The starting design is an 81-residue minibinder that lays two helices against a uracil-DNA glycosylase superfamily protein from Deinococcus.

Target sequence: MLQDLVAEGVQVLFVGFNPSPRSVQQGHHYAGRGNQFWRLLAASGLTPRLLRPEEDHLLPRWNLGSTNLVARPTVSAAELSRSELRAGVPHLRRLVARYQVPLVAYTGKGVYLAATGKQQAHWGAQEDSLIGGVTDFVLPSPSGLARLPFAEKLGYYRALAELAQQPG

Starting design: MKPPEEMTPEEKAAELDRLAQETIRRAAAINKRALARIAEVKRRNGGSSKESPEEREIRAERKRLSDELRAEFDRAVAPYE

In silico complex, binder last:
């Protein structure tokens, strides 16, 4: 089981479906082979350098955190029911409350849709809020299996970085 | 409201979620007020990019209120965890 990476001062909390089996085996977030998360963080400026997955504990140093809707690992997120994914929302809400997180970044449109029960969403900052009082931001999946090219994903990670740098 | 030891797991989860939602709403109100106050100070200072002592005081008060709210939340959820 991966431990959530959340600390006081977290500005952006990343929320995924669930960890890959490799991430759980290694004990680190986004450690799946071919996953682009760390490259996207560095290239967007959310972190000052490229971090390896075993450096994930450093994320709070840059006011970043990471959690998932479901704790159990699967090879594919398709193995998770919408009911199981929705059941993760109360835990997310408690993390947001306890750490007073202002911005939740869902690492995939599917993650956001599963959490909210919505049928559609756009990339980027959302007009409404699942949790209320916090900003929801939808990112392309960092999975190397996702079809969107790296450069297009990076555009949204950069938009997130810009939003996260705005005062209060 | 019955005591937590008389609640089902489902009832406890619902109350914990309610407490979380209330805390988030209150935190948002604290931040909104601080931002409005900072915006007023910046307007009086001609839109200067440098943070004034007044702005630092507003941010310090926001932090105190946020820390107090977190402590209140922790106390409120303790019987349910």
């Amino acid at each position: 089981m991966l431990q959530d990476l959340v600390a006081e001062g977290v500005q952006v909390l990343f929320v995924g479906f669930n960890p890959s089996p490799r991430s759980v085996q290694q004990g680190h977030h986004y450690a799946g082979r071919g996953n682009q998360f760390w490259r996207l963080l560095a290239a967007s400026g959310l972190t000052p350098r490229l971090l390896r997955p075993e450096e994930d504990h450093l994320l709070p140093r840059w006011n970043l955190g990471s959690t998932n809707l479901v704790a159990r690992p699967t090879v594919s997120a398709a193995e998770l029911s919408r009911s199981e994914l929705r059941a993760g929302v109360p835990h997310l809400r408690r993390l947001v409350a306890r750490y007073q997180v202002p911005l939740v970044a869902y690492t995939g449109k599917g993650v956001y849709l599963a959490a909210t029960g919505k049928q559609q969403a756009h990339w980027g900052a959302q007009e409404d809020s699942l949790i209320g009082g916090v900003t929801d931001f939808v990112l392309p999946s960092p999975s190397g299996l996702a079809r969107l090219p790296f450069a297009e994903k990076l555009g949204y990670y950069r938009a997130l970085a810009e939003l996260a740098q705005q005062p209060g | 409201m019955k005591p937590p030891e008389e609640m089902t797991p489902e009832e406890k989860a619902a109350e914990l979620d309610r407490l979380a939602q209330e805390t988030i709403r209150r935190a948002a109100a604290i931040n909104k007020r601080a931002l409005a106050r900072i915006a007023e100070v910046k307007r009086r200072n001609g839109g200067s990019s440098k943070e004034s002592p007044e702005e630092r005081e507003i941010r310090a008060e926001r932090k105190r209120l946020s820390d107090e709210l977190r402590a209140e939340f922790d106390r409120a959820v303790a019987p349910y965890e």

On binder helix 1, L16, A20, T23 and I24 cover a helical patch formed by target R93, R94, V96 and A97, and D17 pairs with target R93. Helix 2 sets F73 against target A97 and R98, while R70 and D74 form salt bridges with target E8 and R98, respectively. Nothing was measured in a lab: the structures are predicted, and each effect is judged from the computed interface. Every substitution is made in the working design, the best binder so far.

The first design carries F73->Q, replacing the ring that lies on target A97 and R98. It is expected to be a much weaker binder. No reliable pose emerges, possibly because glutamine cannot cover the patch as a ring does.

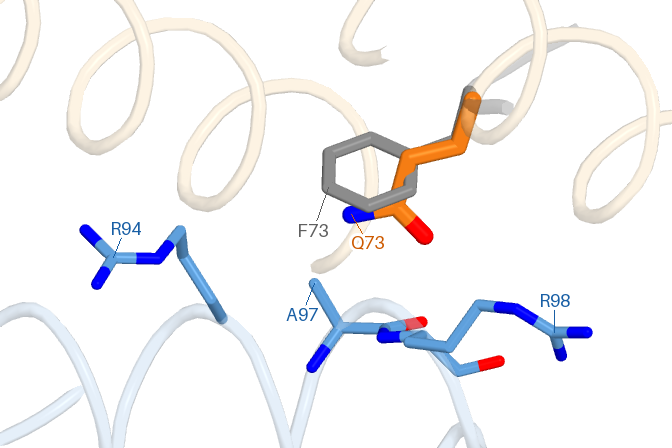
Binder F73->Q, with the old side chain gray, the new one orange and target R94, A97 and R98 blue. Throughout, dashed lines are the polar contacts of just the one model drawn; some don't hold up in repeat predictions, and the text doesn't count them.

F73->D puts an acid in place of the same ring, beside target R98. The calculation strongly disfavors it and cannot place the binder with confidence. A complementary charge apparently does not make up for the missing aromatic surface.

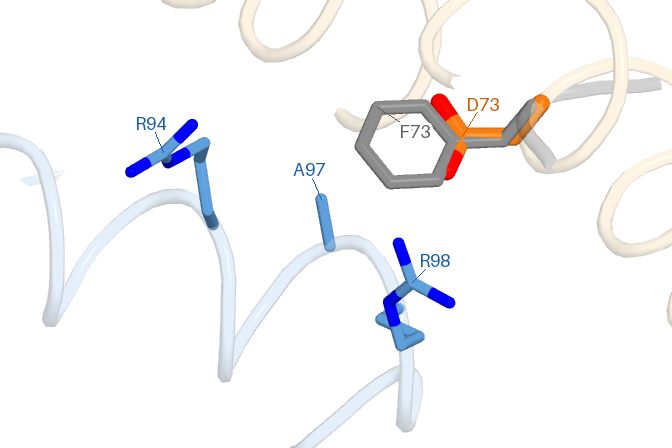
F73->D laid onto the earlier design's pose, beside target R94, A97 and R98.

F73->Y adds a hydroxyl to the ring over target A97 and R98. This is a predicted gain and becomes the working design. Y73 keeps both contacts, and binder L35 now also reaches target P167. Retaining the ring probably preserves the packing, though the contacts do not show what the hydroxyl adds.

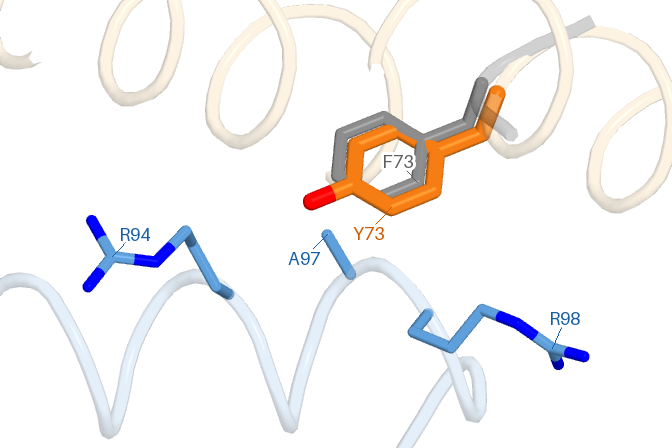
F73->Y with target R94, A97 and R98.

A20->E changes a residue tucked against target R93 and R94, while R70->A removes a side chain that pairs with target E8 and leans on R98. Together they are predicted to be highly damaging, and the pose is uncertain. Crowding at position 20 or loss of the salt bridge could be responsible.

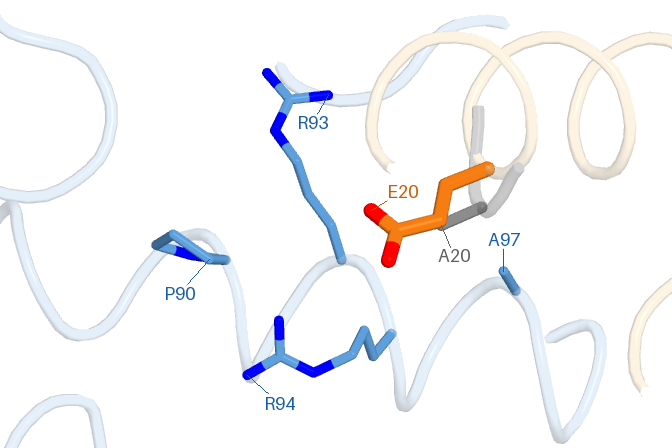
A20->E among target P90, R93, R94 and A97.

L35->K alters the helix 1 leucine that rests on target P167 and G168. It is predicted to be neutral, so L35 stays. Lysine keeps both contacts and hydrogen-bonds to the G168 backbone, its long aliphatic stem presumably standing in for leucine.

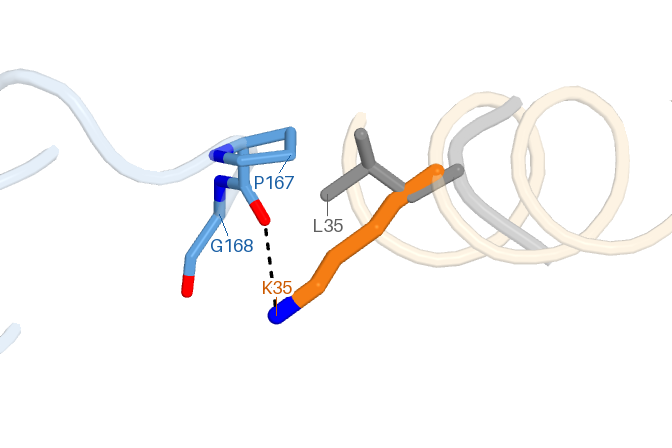
L35->K next to target P167 and G168.

The next design combines I24->V, at a residue touching target R93, V96, A97 and I131, with L69->M, at one that only grazes target Q100. The result is a large predicted loss. With no dependable pose and two simultaneous changes, the cause cannot be assigned.

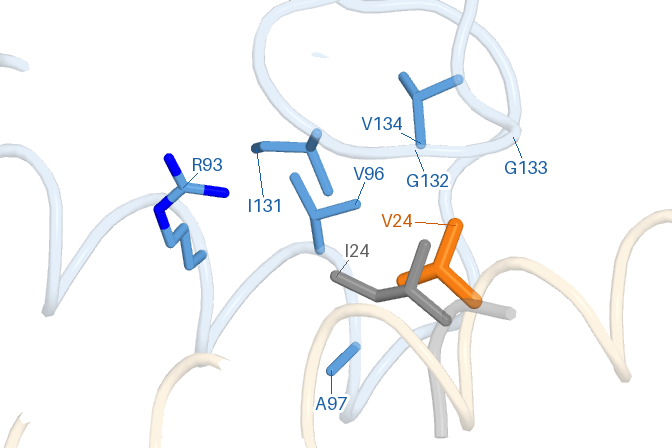
I24->V with target R93, V96, A97 and the loop from I131 to V134.

Q21->S shortens a side chain lying on target R93, and D74->S replaces the acid paired with target R98. The pair is predicted to be tolerated but is not kept. Both serines merely brush their former partners, binder R70 shifts its packing from target R98 to Q100, and binder S66 loses a hydrogen bond to Q100. The D74 salt bridge appears dispensable.

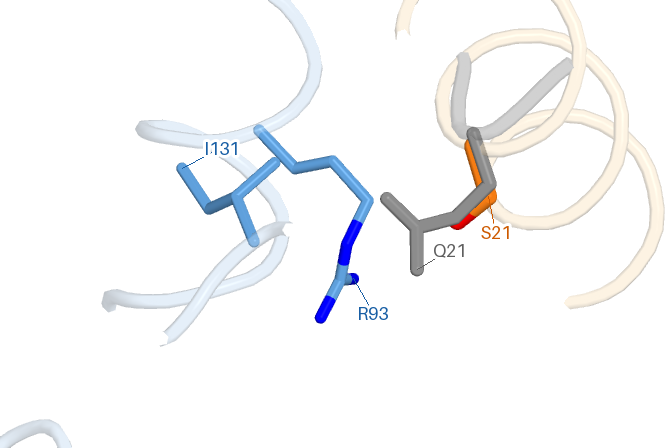
Q21->S near target R93 and I131.

A28->I enlarges the helix 1 alanine that sits against target G133. This design is strongly disfavored by the calculation. Isoleucine still touches G133 but finds no new partner, which suggests there is too little room beside the loop for a branched side chain.

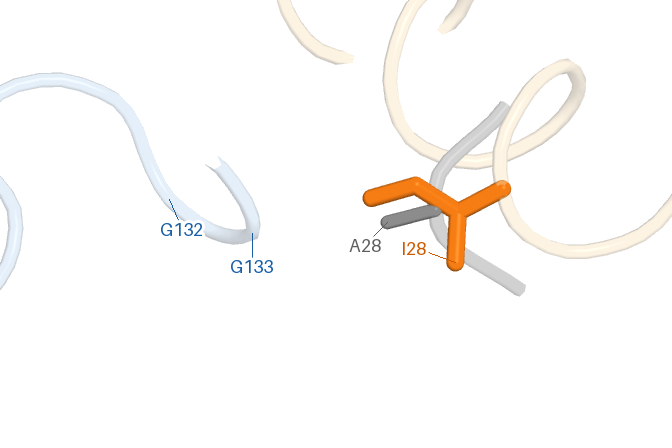
A28->I facing target G132 and G133.

D17->R reverses a charge paired with target R93, and R70->F puts a ring where arginine meets target E8 and R98. The combination is predicted to be severely deleterious, and no trustworthy pose results. Both changes remove the charge needed for a salt bridge, so either could contribute.

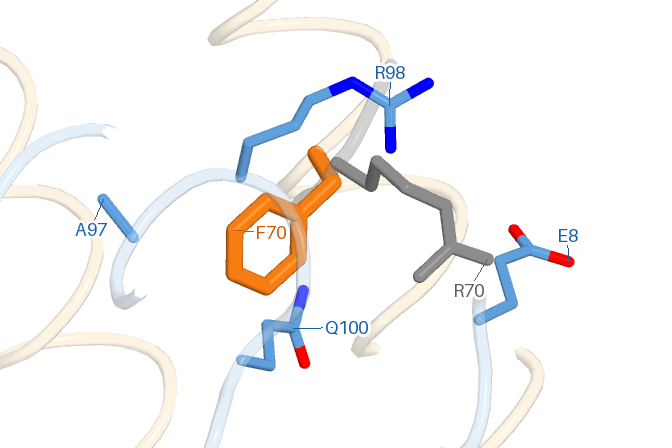
R70->F laid onto the earlier design's pose, with target E8, A97, R98 and Q100.

I24->T places a smaller, polar residue where isoleucine contacts target R93, V96, A97 and I131. It is expected to be a stronger binder, and T24 joins Y73 in the working design. Threonine retains only the I131 contact, so the contacts do not explain the gain. Its hydroxyl may suit the nearby loop backbone, though no steady hydrogen bond appears.

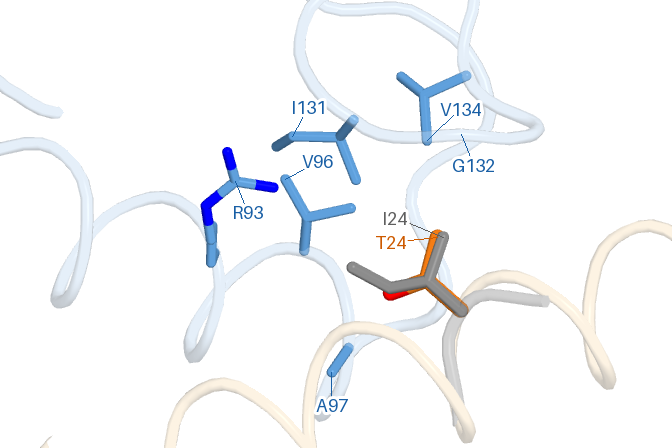
I24->T amid target R93, V96, A97, I131, G132 and V134.

N31->R on helix 1 and R62->K on helix 2 change two residues that make no consistent contact with the target. The pair is predicted to be beneficial, and both are carried forward. R31 lies against target P102 and hydrogen-bonds to the G133 backbone, while K62 remains unengaged. Target R94 also picks up packing from binder L16 and a salt bridge from D17. Arginine's longer reach is the likelier explanation, but neither substitution is tested alone.

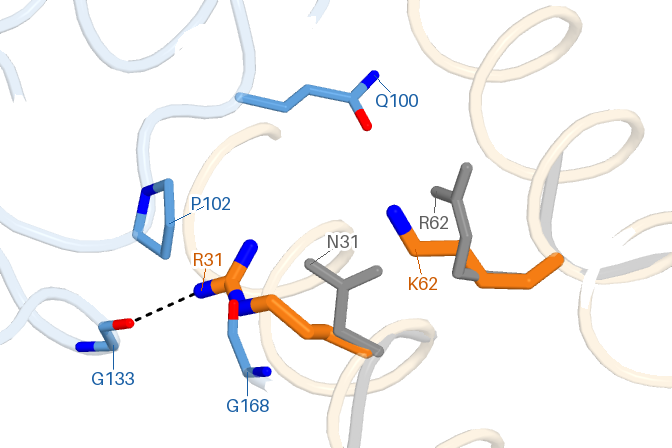
N31->R and R62->K with target Q100, P102, G133 and G168.

R25->A trims a residue that skims target G132, and D74->L replaces the salt bridge partner of target R98. The prediction is essentially unchanged, and neither is adopted. A25 stays marginal and L74 rests on R98, while binder R70 stops packing there. Again, position 74 does not seem to need a charge.

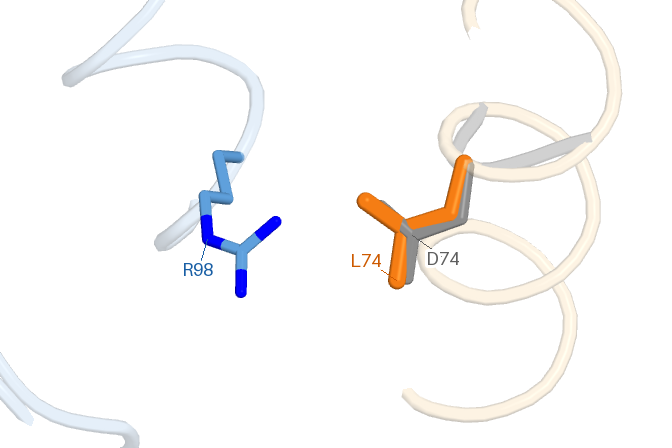
D74->L beside target R98.

L35->V shortens the residue on target P167 and G168, and L69->W adds bulk at the fringe of target Q100. A large loss is predicted. V35 reaches only P167, W69 still hardly meets Q100, and binder L16 comes off target R94. Valine's shorter reach and poorer fit to a helix could matter, as could the size of tryptophan.

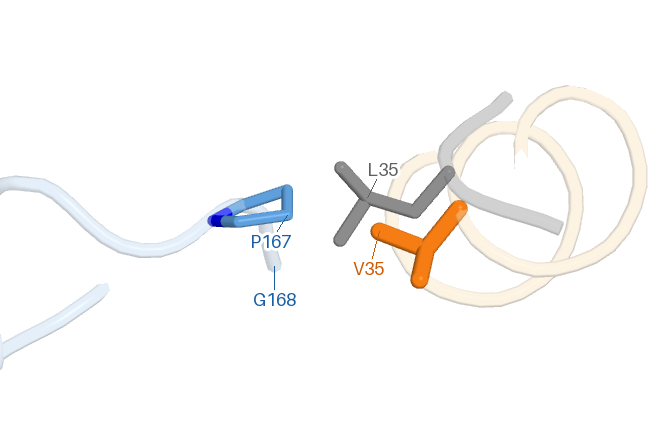
L35->V alongside target P167 and G168.

R70->K exchanges the arginine that pairs with target E8, leans on R98 and hydrogen-bonds to the R98 backbone. It is predicted to be neutral, and R70 is retained. Lysine still touches E8, though without the salt bridge or the backbone bond. Target R98 gains a salt bridge to binder E81 and loses packing from D74. A positive charge near E8 may be enough.

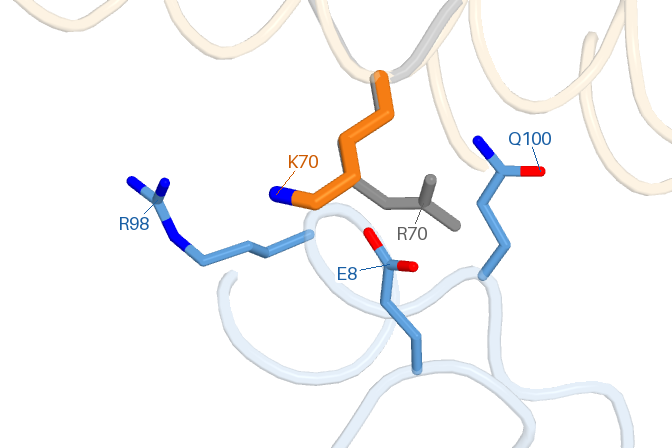
R70->K with target E8, R98 and Q100.

R70->M puts a long, uncharged side chain in the same spot between target E8 and R98. This design is expected to be a far weaker binder. Methionine touches R98 but leaves E8, while binder L16 loses target R94 and D17 switches from R94 to R93. Packing alone apparently cannot replace the charge.

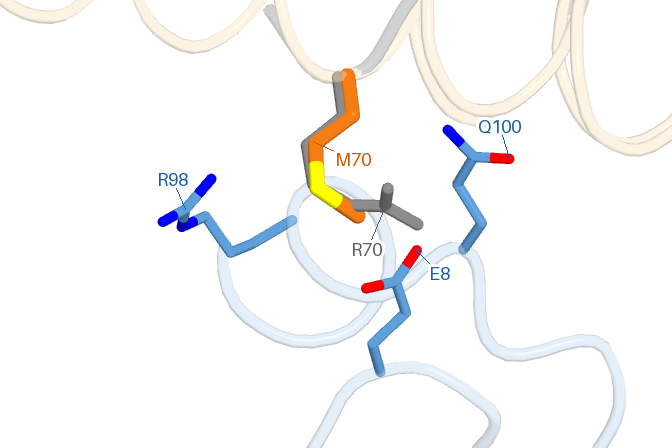
R70->M near target E8, R98 and Q100.

S66->A removes the hydroxyl from a helix 2 serine that hydrogen-bonds to target Q100. It is predicted to be tolerated, leaving the working design as it is. The backbone hydrogen bond survives, and binder R31 gains one to the Q100 backbone, which may explain why the hydroxyl is not missed.

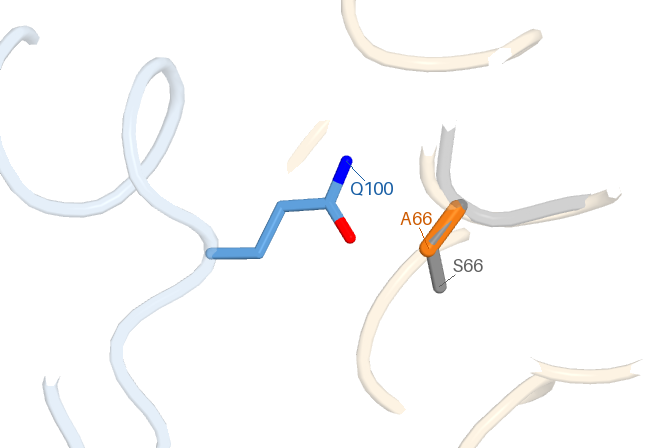
S66->A next to target Q100.

R70->Q substitutes a neutral amide for the arginine that links target E8 and the R98 backbone. The calculation disfavors it heavily. Glutamine keeps the packing and backbone bond at R98 but loses E8, and binder L16 and D17 disengage from target R94. Taken with lysine and methionine, this suggests that the charge facing E8 matters more than the hydrogen bond.

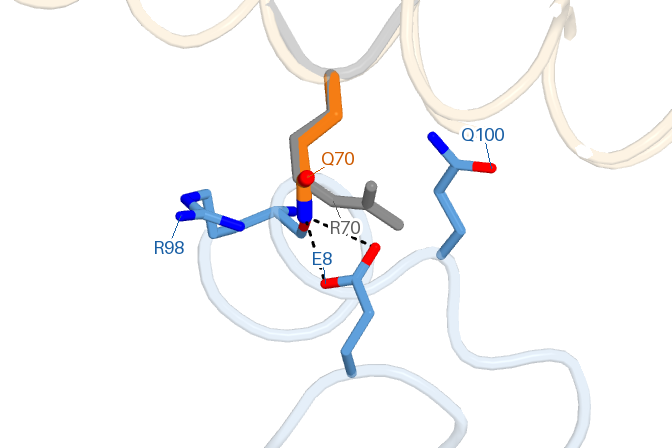
R70->Q beside target E8, R98 and Q100.

D17->W replaces the acid paired with target R94, and L69->H changes a residue in glancing contact with target Q100. The pair is predicted to be very damaging. W17 lies on target V89 and R93, H69 stays peripheral, and binder T24 gains contacts with target A97, G132 and V134. However, binder L16, D17 and A20 all lose R94, which may outweigh the new packing. The two substitutions cannot be judged separately.

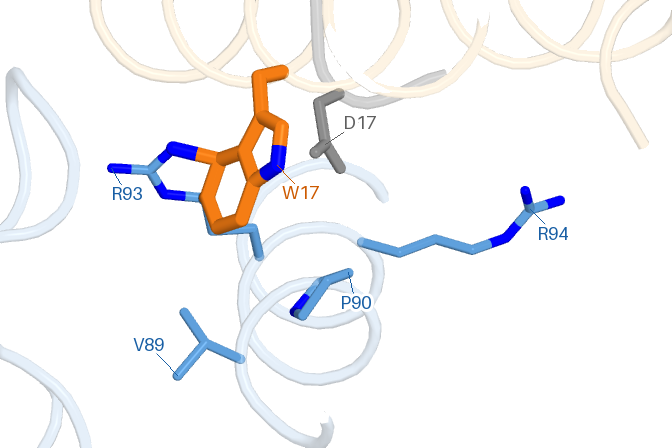
D17->W with target V89, P90, R93 and R94.

The best design overall carries F73->Y, I24->T, N31->R and R62->K, and is expected to be a much stronger binder than the starting design.

Final design: MKPPEEMTPEEKAAELDRLAQETTRRAAAIRKRALARIAEVKRRNGGSSKESPEEREIRAEKKRLSDELRAEYDRAVAPYE

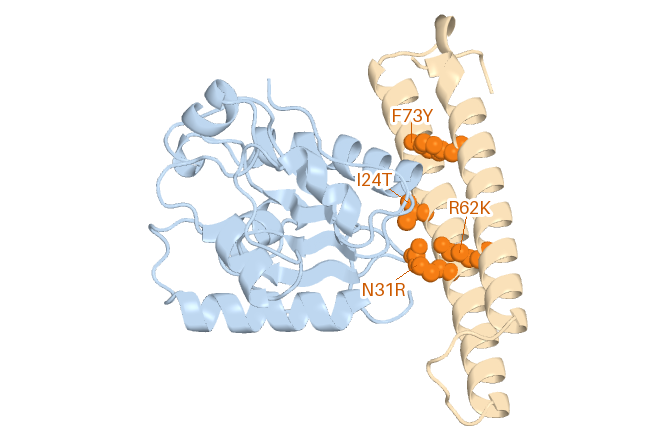
The whole final complex, with the target pale blue, the binder pale orange and the side chains that differ from the start as orange spheres.

On binder helix 2, the predictions favor an aromatic ring at position 73 over target A97 and R98, with tyrosine the best of those tried, and arginine or lysine at 70 facing target E8. On helix 1 they favor threonine over isoleucine at 24, by target I131, and a small residue at 28, against G133. Arginine at 31, reaching target P102 and the G133 backbone, is favored in combination with K62. Binder L16, D17 and A20 around target R94 also look worth keeping, since several disfavored designs lose contacts there, although that evidence is indirect.

The calculation leaves more freedom at binder positions 21, 25, 66 and 74, and accepts lysine at 35. It argues against removing the ring at 73, neutralizing 70 or adding bulk at 28. Every design that changes A20, D17 or L69 is also a large predicted loss, but each carries a second substitution that may share the blame.